Designing a minibinder for an Xcc1710-like protein

The binder covers a helix and the neighbouring strands and loops of its target, the Xcc1710-like domain-containing protein from Gammaproteobacteria bacterium SG8_31. All structures and binding effects here come from computation, not measurement.

Target sequence: MTLDQPSNVNLITAVSPGEIRVGERVIRTSVIIGTRDIIPDWPVASMQRIDETDIAPVLELEPEILLLGSGRQLVFPRQEIYGQVLGRNVGLEVMDTAAACRTFNILAAEGRRVAAALILD

Starting minibinder, 63 residues: MKKSREIFERFEVKTESGKTFTAPLSPDSLNYDEDEDEDEENYKGTFPIFDNGKIRKYDVKLV

Predicted complex (target, then binder):
């Protein structure tokens, strides 16, 4: 661990279908991971059913960038979700959950304010 | 039916500005056939990031 990165930053250490490891924590439900927050039991099981109320708690973390992980397969959300996030001047990148985990680590370790909203389907 | 598990390992990462940090990255996602940075005298690879429809690359090496 280099000394020029933010301390106490969440970093993902493993991902597989149905499971994400952050440090020593094992997470088996959809989850929101910010650089210093973990909000477990995110009640979203699929991108097809995601709603603006599901996104609101992610935006409360005030991220610069939101990574939206759609599960095992890449699925894009409805246009209303894009409007909600971009309208708050938050960058939005949509990808499958494994890709989101990989991307989160680089951005978080780089010192960016990133949040990952990760579907485990 | 594969159960794809990615175990992240520690890599040193260099940004375009020369900043260096360590991050857990998936070795399975590294691009080893790129020649974007041949000035590293040891092992090197690149880690692609999907950014708004574009791929950005970070130079990385296993710690």
């Amino acid at each position: 661990m280099t000394l020029d990165q933010p301390s106490n930053v969440n970093l993902i250490t493993a991902v597989s279908p149905g499971e994400i490891r952050v440090g020593e924590r094992v997470i088996r439900t959809s989850v929101i991971i910010g650089t210093r927050d973990i909000i477990p039991d995110w009640p979203v099981a699929s991108m097809q059913r995601i709603d603006e109320t599901d996104i609101a708690p992610v935006l409360e973390l005030e991220p610069e960038i939101l990574l939206l992980g759609s599960g095992r397969q890449l699925v894009f959300p409805r246009q209303e979700i894009y409007g909600q996030v971009l309208g708050r001047n938050v960058g939005l990148e949509v990808m499958d959950t494994a890709a989101a985990c990989r991307t989160f680590n680089i951005l978080a370790a780089e010192g960016r304010r990133v949040a990952a909203a990760l579907i485990l389907d | 039916m594969k159960k794809s598990r990615e175990i992240f390992e520690r890599f040193e990462v260099k940004t375009e500005s020369g900043k260096t940090f360590t991050a857990p990255l998936s070795p399975d996602s590294l691009n080893y056939d790129e020649d974007e940075d041949e000035d590293e005298e040891n092992y090197k690879g690149t880690f692609p990031i999907f950014d708004n429809g574009k791929i950005r690359k970070y130079d990385v090496k296993l710690v």

Every edit is to the binder, and each variant is compared with its parent, the best design so far. Edits carry forward only when a variant becomes the parent.

Keep or cut lysine 3 to leucine with phenylalanine 8 to glycine? Cut; predicted binding worsens sharply. In the parent, Lys3 touches target Pro17, while Phe8 nestles among target Ile12, Thr13, Val15, Cys101, Arg102 and Asn105. Glycine probably leaves that pocket empty, and the variant cannot be placed reliably.

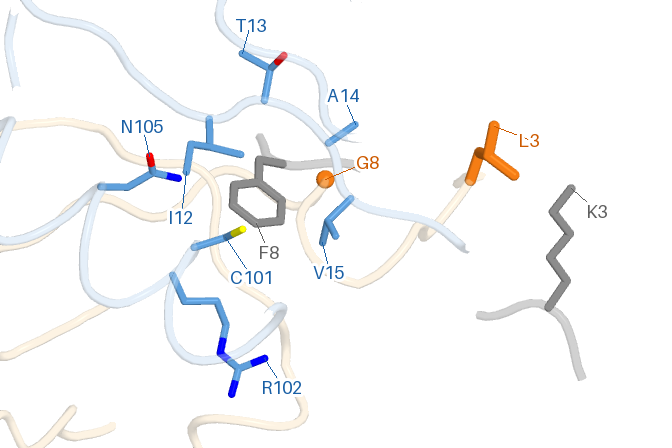
Phenylalanine 8 to glycine and lysine 3 to leucine, with old side chains gray, new ones orange, and target residues, including Val15 and Arg102, blue. Dashes in these pictures mark polar contacts in a single prediction; the text goes by what most predictions agree on, which may be fewer bonds.

Is binding lost with serine 4 to glutamate and leucine 25 to glutamate? Yes, predicted binding declines steeply, leaving the pose uncertain. Binder Ser4 only grazes the target, but Leu25, on the second strand, rests against target Ile106, likely a poor neighbour for a charge.

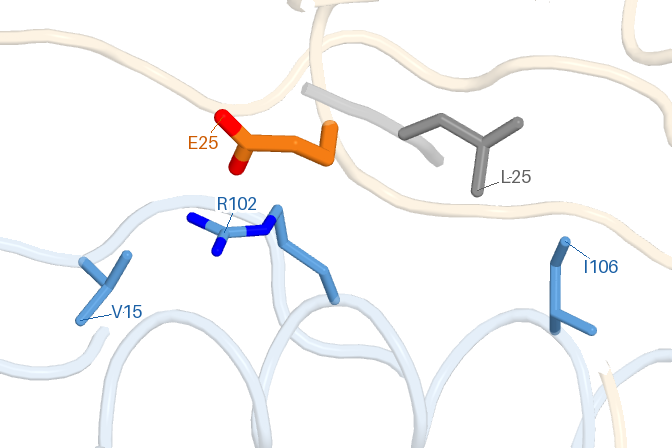
Leucine 25 to glutamate, overlaid on the parent's pose, with target Arg102 and Ile106.

Do phenylalanine 8 to isoleucine and tyrosine 58 to leucine damage binding? They do; modelled binding suffers badly, and no dependable pose emerges. The binder gives up its pocket ring and the fourth-strand tyrosine that covers target Ile106 and hydrogen-bonds to Glu110. Greasiness alone may not replace their shapes.

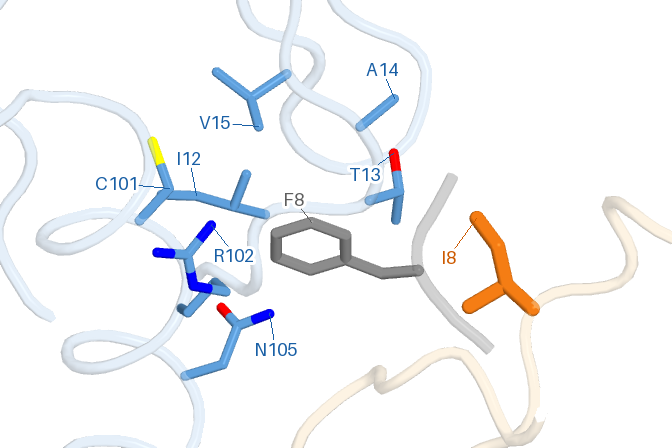
Phenylalanine 8 to isoleucine, overlaid on the parent's pose, with target Ile12 and Val15.

Is phenylalanine 8 to asparagine with tyrosine 58 to arginine a downgrade? Yes, a large predicted one, with the pose unresolved. Arginine could in principle pair with target Glu110, but both edits put polar groups where rings cover nonpolar surface, at target Val15 and Ile106.

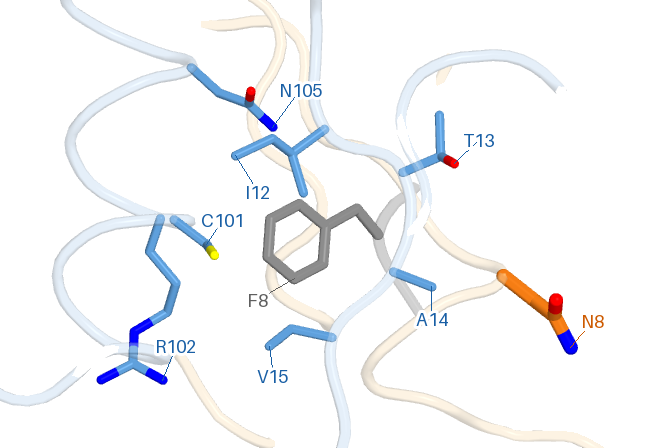
Phenylalanine 8 to asparagine, overlaid on the parent's pose, with target Val15 and Asn105.

Is the binder worse after phenylalanine 21 to glutamine and phenylalanine 47 to glutamine? Yes, it is expected to bind far worse. Binder Phe21 lies on target Ala109 and Glu110, and binder Phe47 on target Arg102 and Ile106. Flexible amides probably cover this helix poorly, though their placement is uncertain.

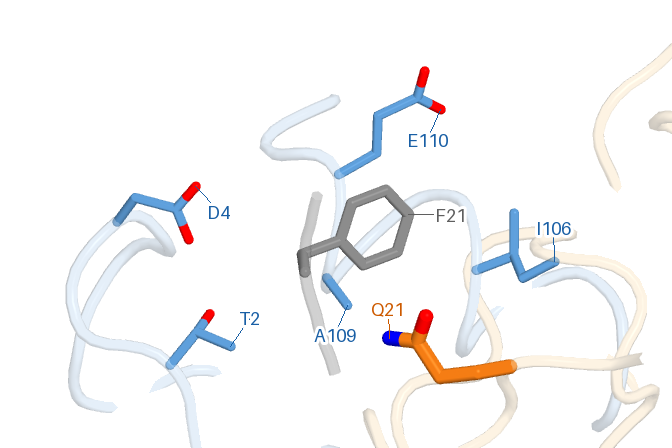
Phenylalanine 21 to glutamine, overlaid on the parent's pose, with target Ala109 and Glu110.

What is the call on arginine 5 to asparagine, phenylalanine 8 to leucine, lysine 19 to arginine and phenylalanine 50 to serine? Cut; predicted binding worsens. The parent's Arg5 touches target Ser16, its Lys19 hydrogen-bonds to target Glu110's backbone, and its Phe50 skims target Glu93. Leucine may underfill the pocket, but without a trustworthy pose the cause stays open.

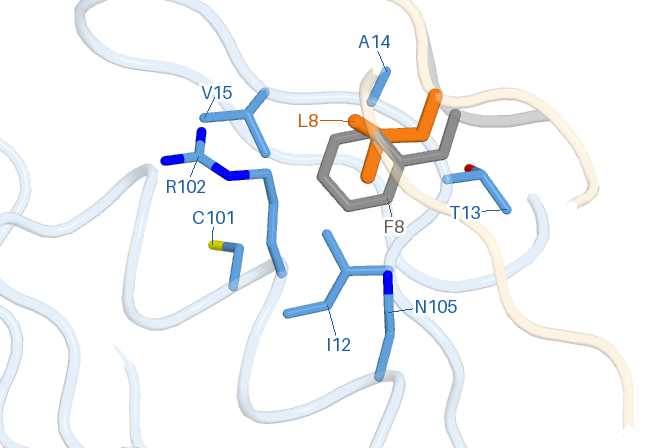
Phenylalanine 8 to leucine, with target Ile12, Val15 and Cys101.

Is binding lost with arginine 5 to glutamate, lysine 19 to asparagine, phenylalanine 21 to histidine and isoleucine 49 to valine? Yes, computed binding declines, with no clear pose. Binder Ile49, on the third strand, meets target Thr103 and Ile106. Shorter side chains there and at 19 and 21 may reach the helix less well.

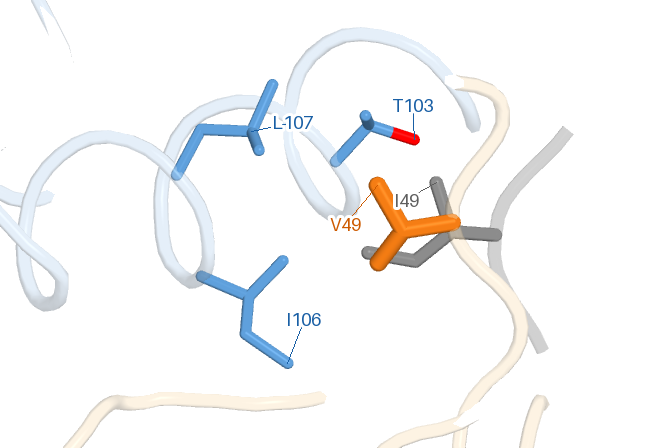
Isoleucine 49 to valine, with target Thr103, Ile106 and Leu107.

Do isoleucine 7 to lysine and phenylalanine 8 to glutamine harm binding? They do; predicted binding suffers greatly, and the binder's position becomes doubtful. Its Ile7 only brushes target Thr13 and Ala14, so trading the pocket ring for an amide is the likelier cause.

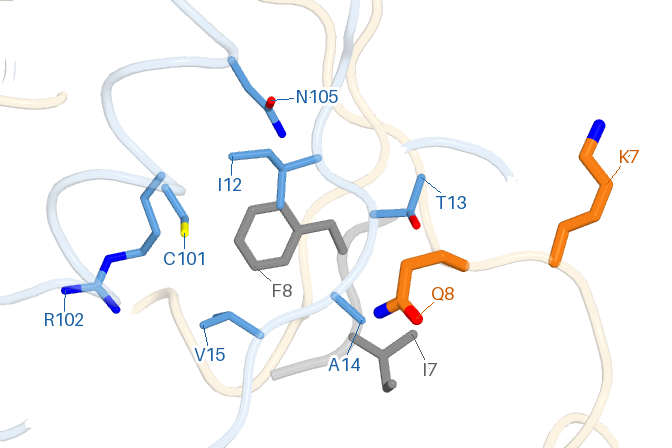
Phenylalanine 8 to glutamine and isoleucine 7 to lysine, overlaid on the parent's pose, with target Thr13 and Ala14.

Should isoleucine 7 to valine, threonine 22 to valine, leucine 25 to phenylalanine and phenylalanine 47 to tyrosine count as a downgrade? No, a large predicted upgrade, and the new parent. Binder Phe25 spans target Arg102 as well as Ile106. Binder Tyr47, with its added hydroxyl, trades packing on target Arg102 for a hydrogen bond to Thr103. Binder Val22 picks up target Leu3, while position 7 stays peripheral. Together these gains apparently outweigh lost contacts from binder Ser29 and Asn52.

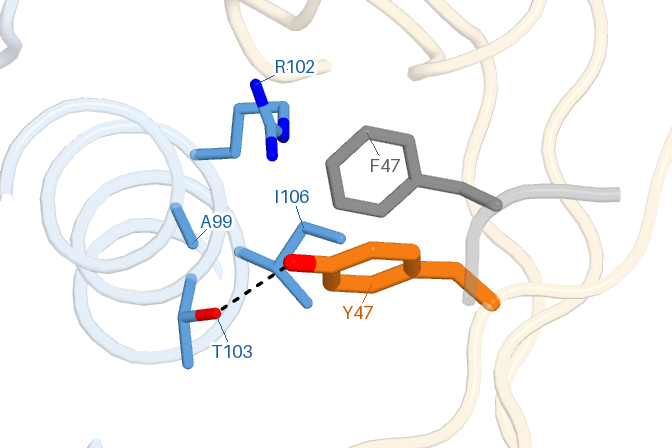
Phenylalanine 47 to tyrosine, with target Arg102, Thr103 and Ile106.

Is the binder worse after phenylalanine 21 to tyrosine and aspartate 51 to glutamate? Yes, far worse in the prediction, with no settled pose. Binder Phe21 sits against target Ile106, Ala109 and Glu110, and binder Asp51 forms a salt bridge with target Arg112. An extra hydroxyl or a longer acid may disturb a close fit.

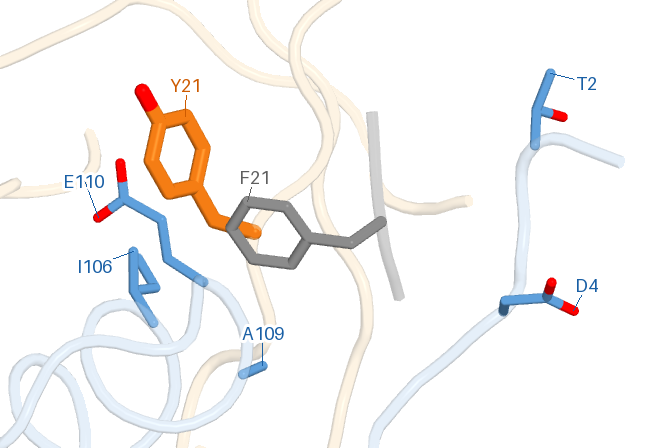
Phenylalanine 21 to tyrosine, overlaid on the parent's pose, with target Ile106, Ala109 and Glu110.

Keep or cut lysine 19 to leucine, proline 24 to leucine, phenylalanine 25 to leucine and asparagine 31 to aspartate? Cut; modelled binding worsens. Position 19 loses its hydrogen bond to target Glu110, 24 its packing on target Asn105, and 25 its contact with target Arg102; 31 stays off the interface. Binder Tyr47 also loses its hydrogen bond. New contacts elsewhere seem not to compensate.

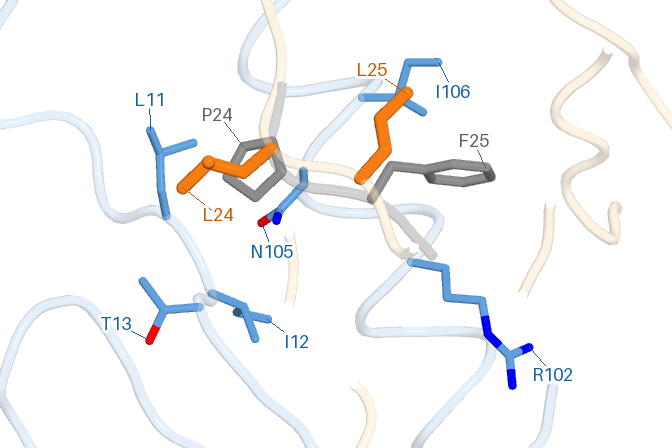
Proline 24 to leucine and phenylalanine 25 to leucine, with target Leu11, Asn105 and Ile106.

Is binding lost with aspartate 28 to asparagine and phenylalanine 50 to asparagine? No, a gain is predicted, and this variant becomes the parent. Position 50 still touches target Glu93. Position 28 loses its faint contact with target Arg102, while binder Ser26 and Ser29 settle against that arginine. A better-seated loop may help, though neither edit is tested alone.

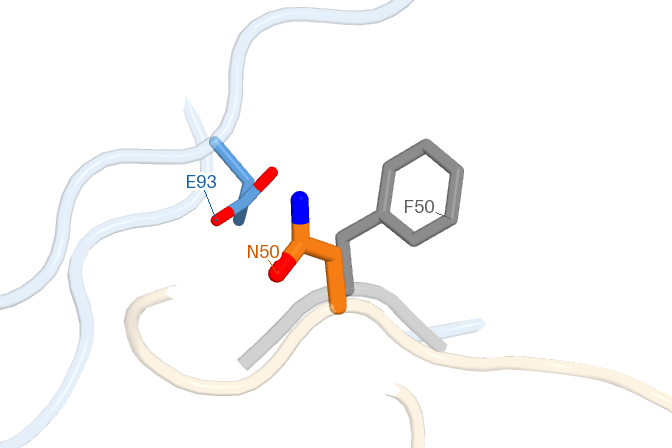
Phenylalanine 50 to asparagine, with target Glu93.

Do proline 24 to tyrosine and aspartate 51 to glutamate damage binding? They do; computed binding suffers severely. Binder Tyr24 keeps the backbone hydrogen bond to target Asn105 but lacks proline's packing there. Binder Glu51 retains the bridge to target Arg112 and reaches Ile65, yet also approaches the target's negative Glu64. Lost packing and repulsion could both contribute.

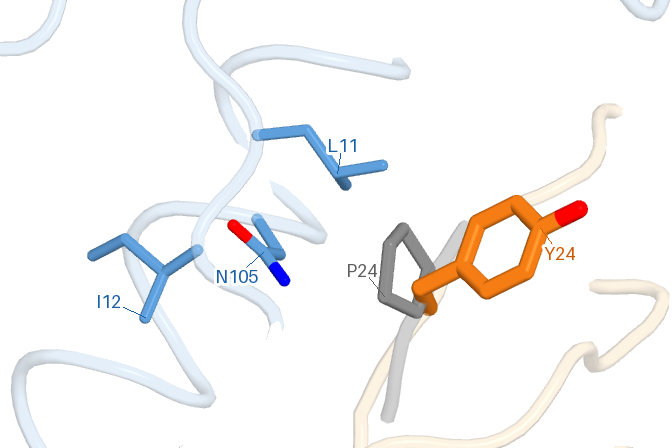
Proline 24 to tyrosine, with target Leu11, Ile12 and Asn105.

Is methionine 1 to glutamine with lysine 3 to asparagine a downgrade? No, a predicted upgrade, and both edits carry forward. Neither position holds a lasting contact with the target in the parent or the variant, so contacts do not explain the gain.

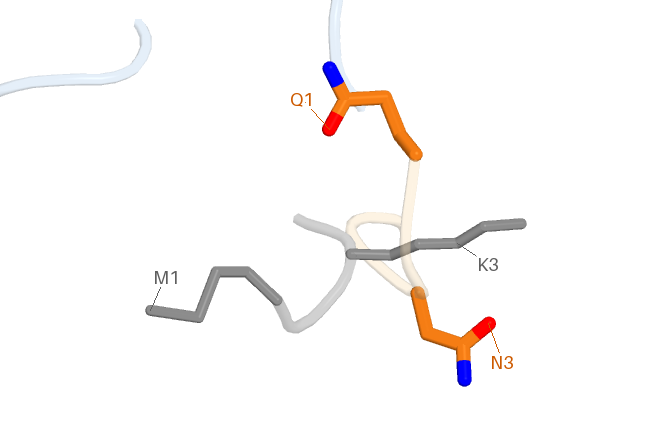
Lysine 3 to asparagine and methionine 1 to glutamine, with no target residue near enough to draw.

Is the binder worse after glutamate 6 to proline, lysine 19 to methionine, phenylalanine 21 to leucine and arginine 56 to alanine? Yes, it is predicted to bind far worse, in no definite pose. Binder Glu6 pairs backbones with target Val15 and forms a salt bridge with target Arg102; proline has neither the charge nor a backbone NH. Losing lysine's hydrogen bond and the ring at 21 may add to the cost, despite removing a like charge near target Arg112.

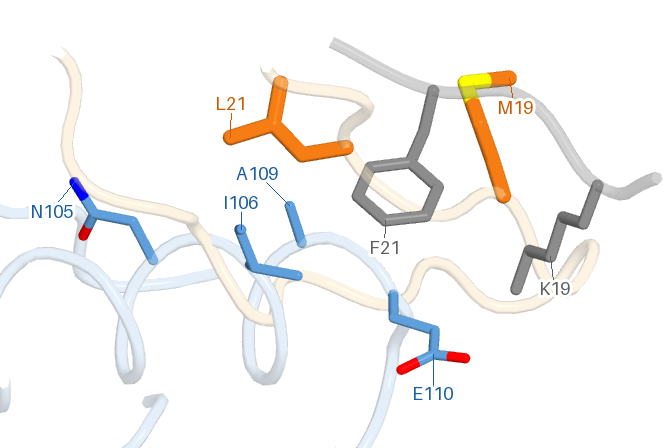
Phenylalanine 21 to leucine and lysine 19 to methionine, overlaid on the parent's pose, with target Ala109 and Glu110.

What is the call on serine 4 to leucine, glutamate 6 to tryptophan, phenylalanine 21 to isoleucine and tyrosine 58 to phenylalanine? Cut; predicted binding worsens greatly. Binder Trp6 keeps the backbone bond but loses the bridge to target Arg102, and binder Phe58 lacks the hydroxyl for bonding to target Glu110. The binder's Ile21 preserves its neighbours and its Leu4 finds none, so the polar losses are plausible causes.

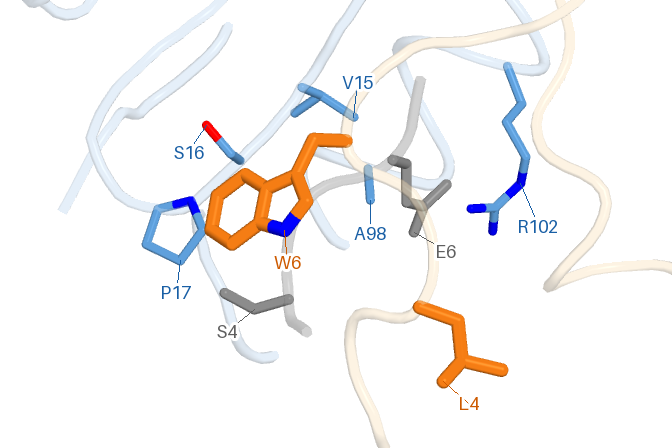
Glutamate 6 to tryptophan and serine 4 to leucine, with target Val15, Pro17 and Arg102.

Is binding lost with serine 4 to glutamate and arginine 5 to glutamate? No, predicted binding is about the same, and the parent stays. Binder Glu4 meets target Pro17 and bridges to Arg72, while binder Glu5 still touches target Ser16 and removes a like charge near Arg21. These gains may count for little on a flexible loop.

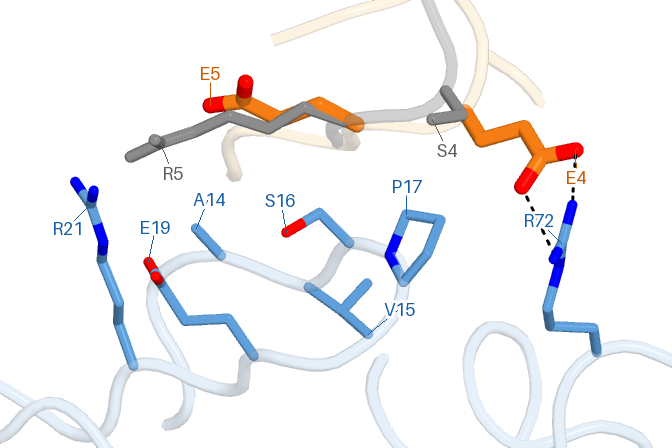
Serine 4 to glutamate and arginine 5 to glutamate, with target Ser16, Arg21 and Arg72.

Do glutamate 6 to asparagine and alanine 23 to glutamate hurt binding? They do; modelled binding suffers heavily, and the pose is unreliable. Neutral asparagine cannot form the salt bridge to target Arg102, and glutamate may crowd the spot where alanine lightly touches target Asn105 and Ala109.

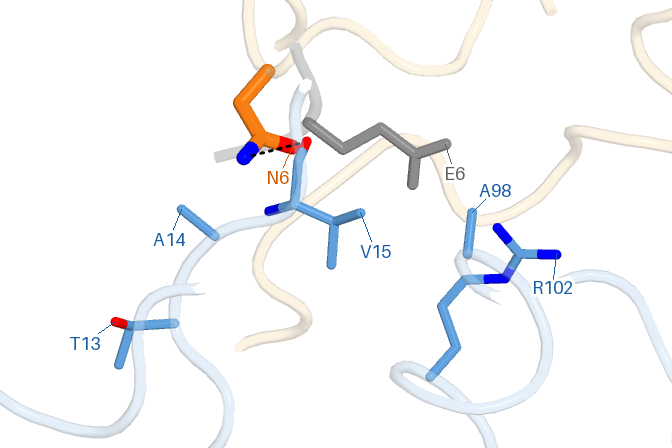
Glutamate 6 to asparagine, with target Val15 and Arg102.

The best design overall, predicted to bind far better than the start, carries the new residues Gln1, Asn3, Val7, Val22, Phe25, Asn28, Tyr47 and Asn50.

Final sequence: QKNSREVFERFEVKTESGKTFVAPFSPNSLNYDEDEDEDEENYKGTYPINDNGKIRKYDVKLV

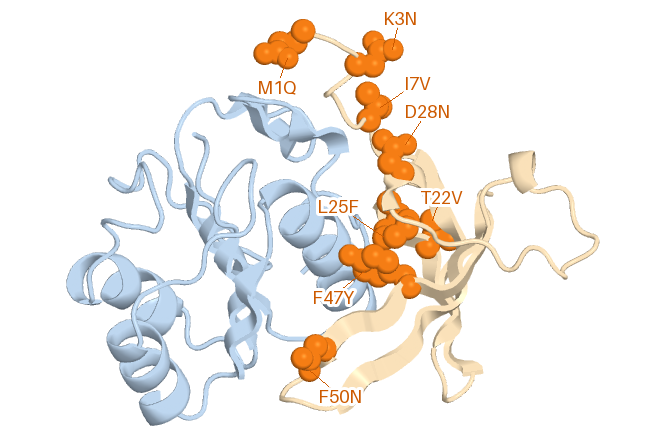
The final complex, target pale blue and binder pale orange, with side chains that differ from the start as orange spheres.

What does this target want from a binder? The predictions favor phenylalanine at binder position 8, between the target's strand and helix, and a largely aromatic cover for the helix around target Ile106, supplied by binder Phe21, Pro24, Phe25, Tyr47, Ile49 and Tyr58. They also favor matched polar partners: binder Glu6 and Asp51 for target Arg102 and Arg112, tyrosine hydroxyls at 47 and 58 for target Thr103 and Glu110, and binder Lys19 for target Glu110's backbone.

Because edits come in groups, lessons about single positions remain inferences. With that caution, the predictions argue against replacing the binder's Phe8, Phe21 or Pro24, putting acids at 23 or 25, removing the charge at 6, or lengthening the acid at 51.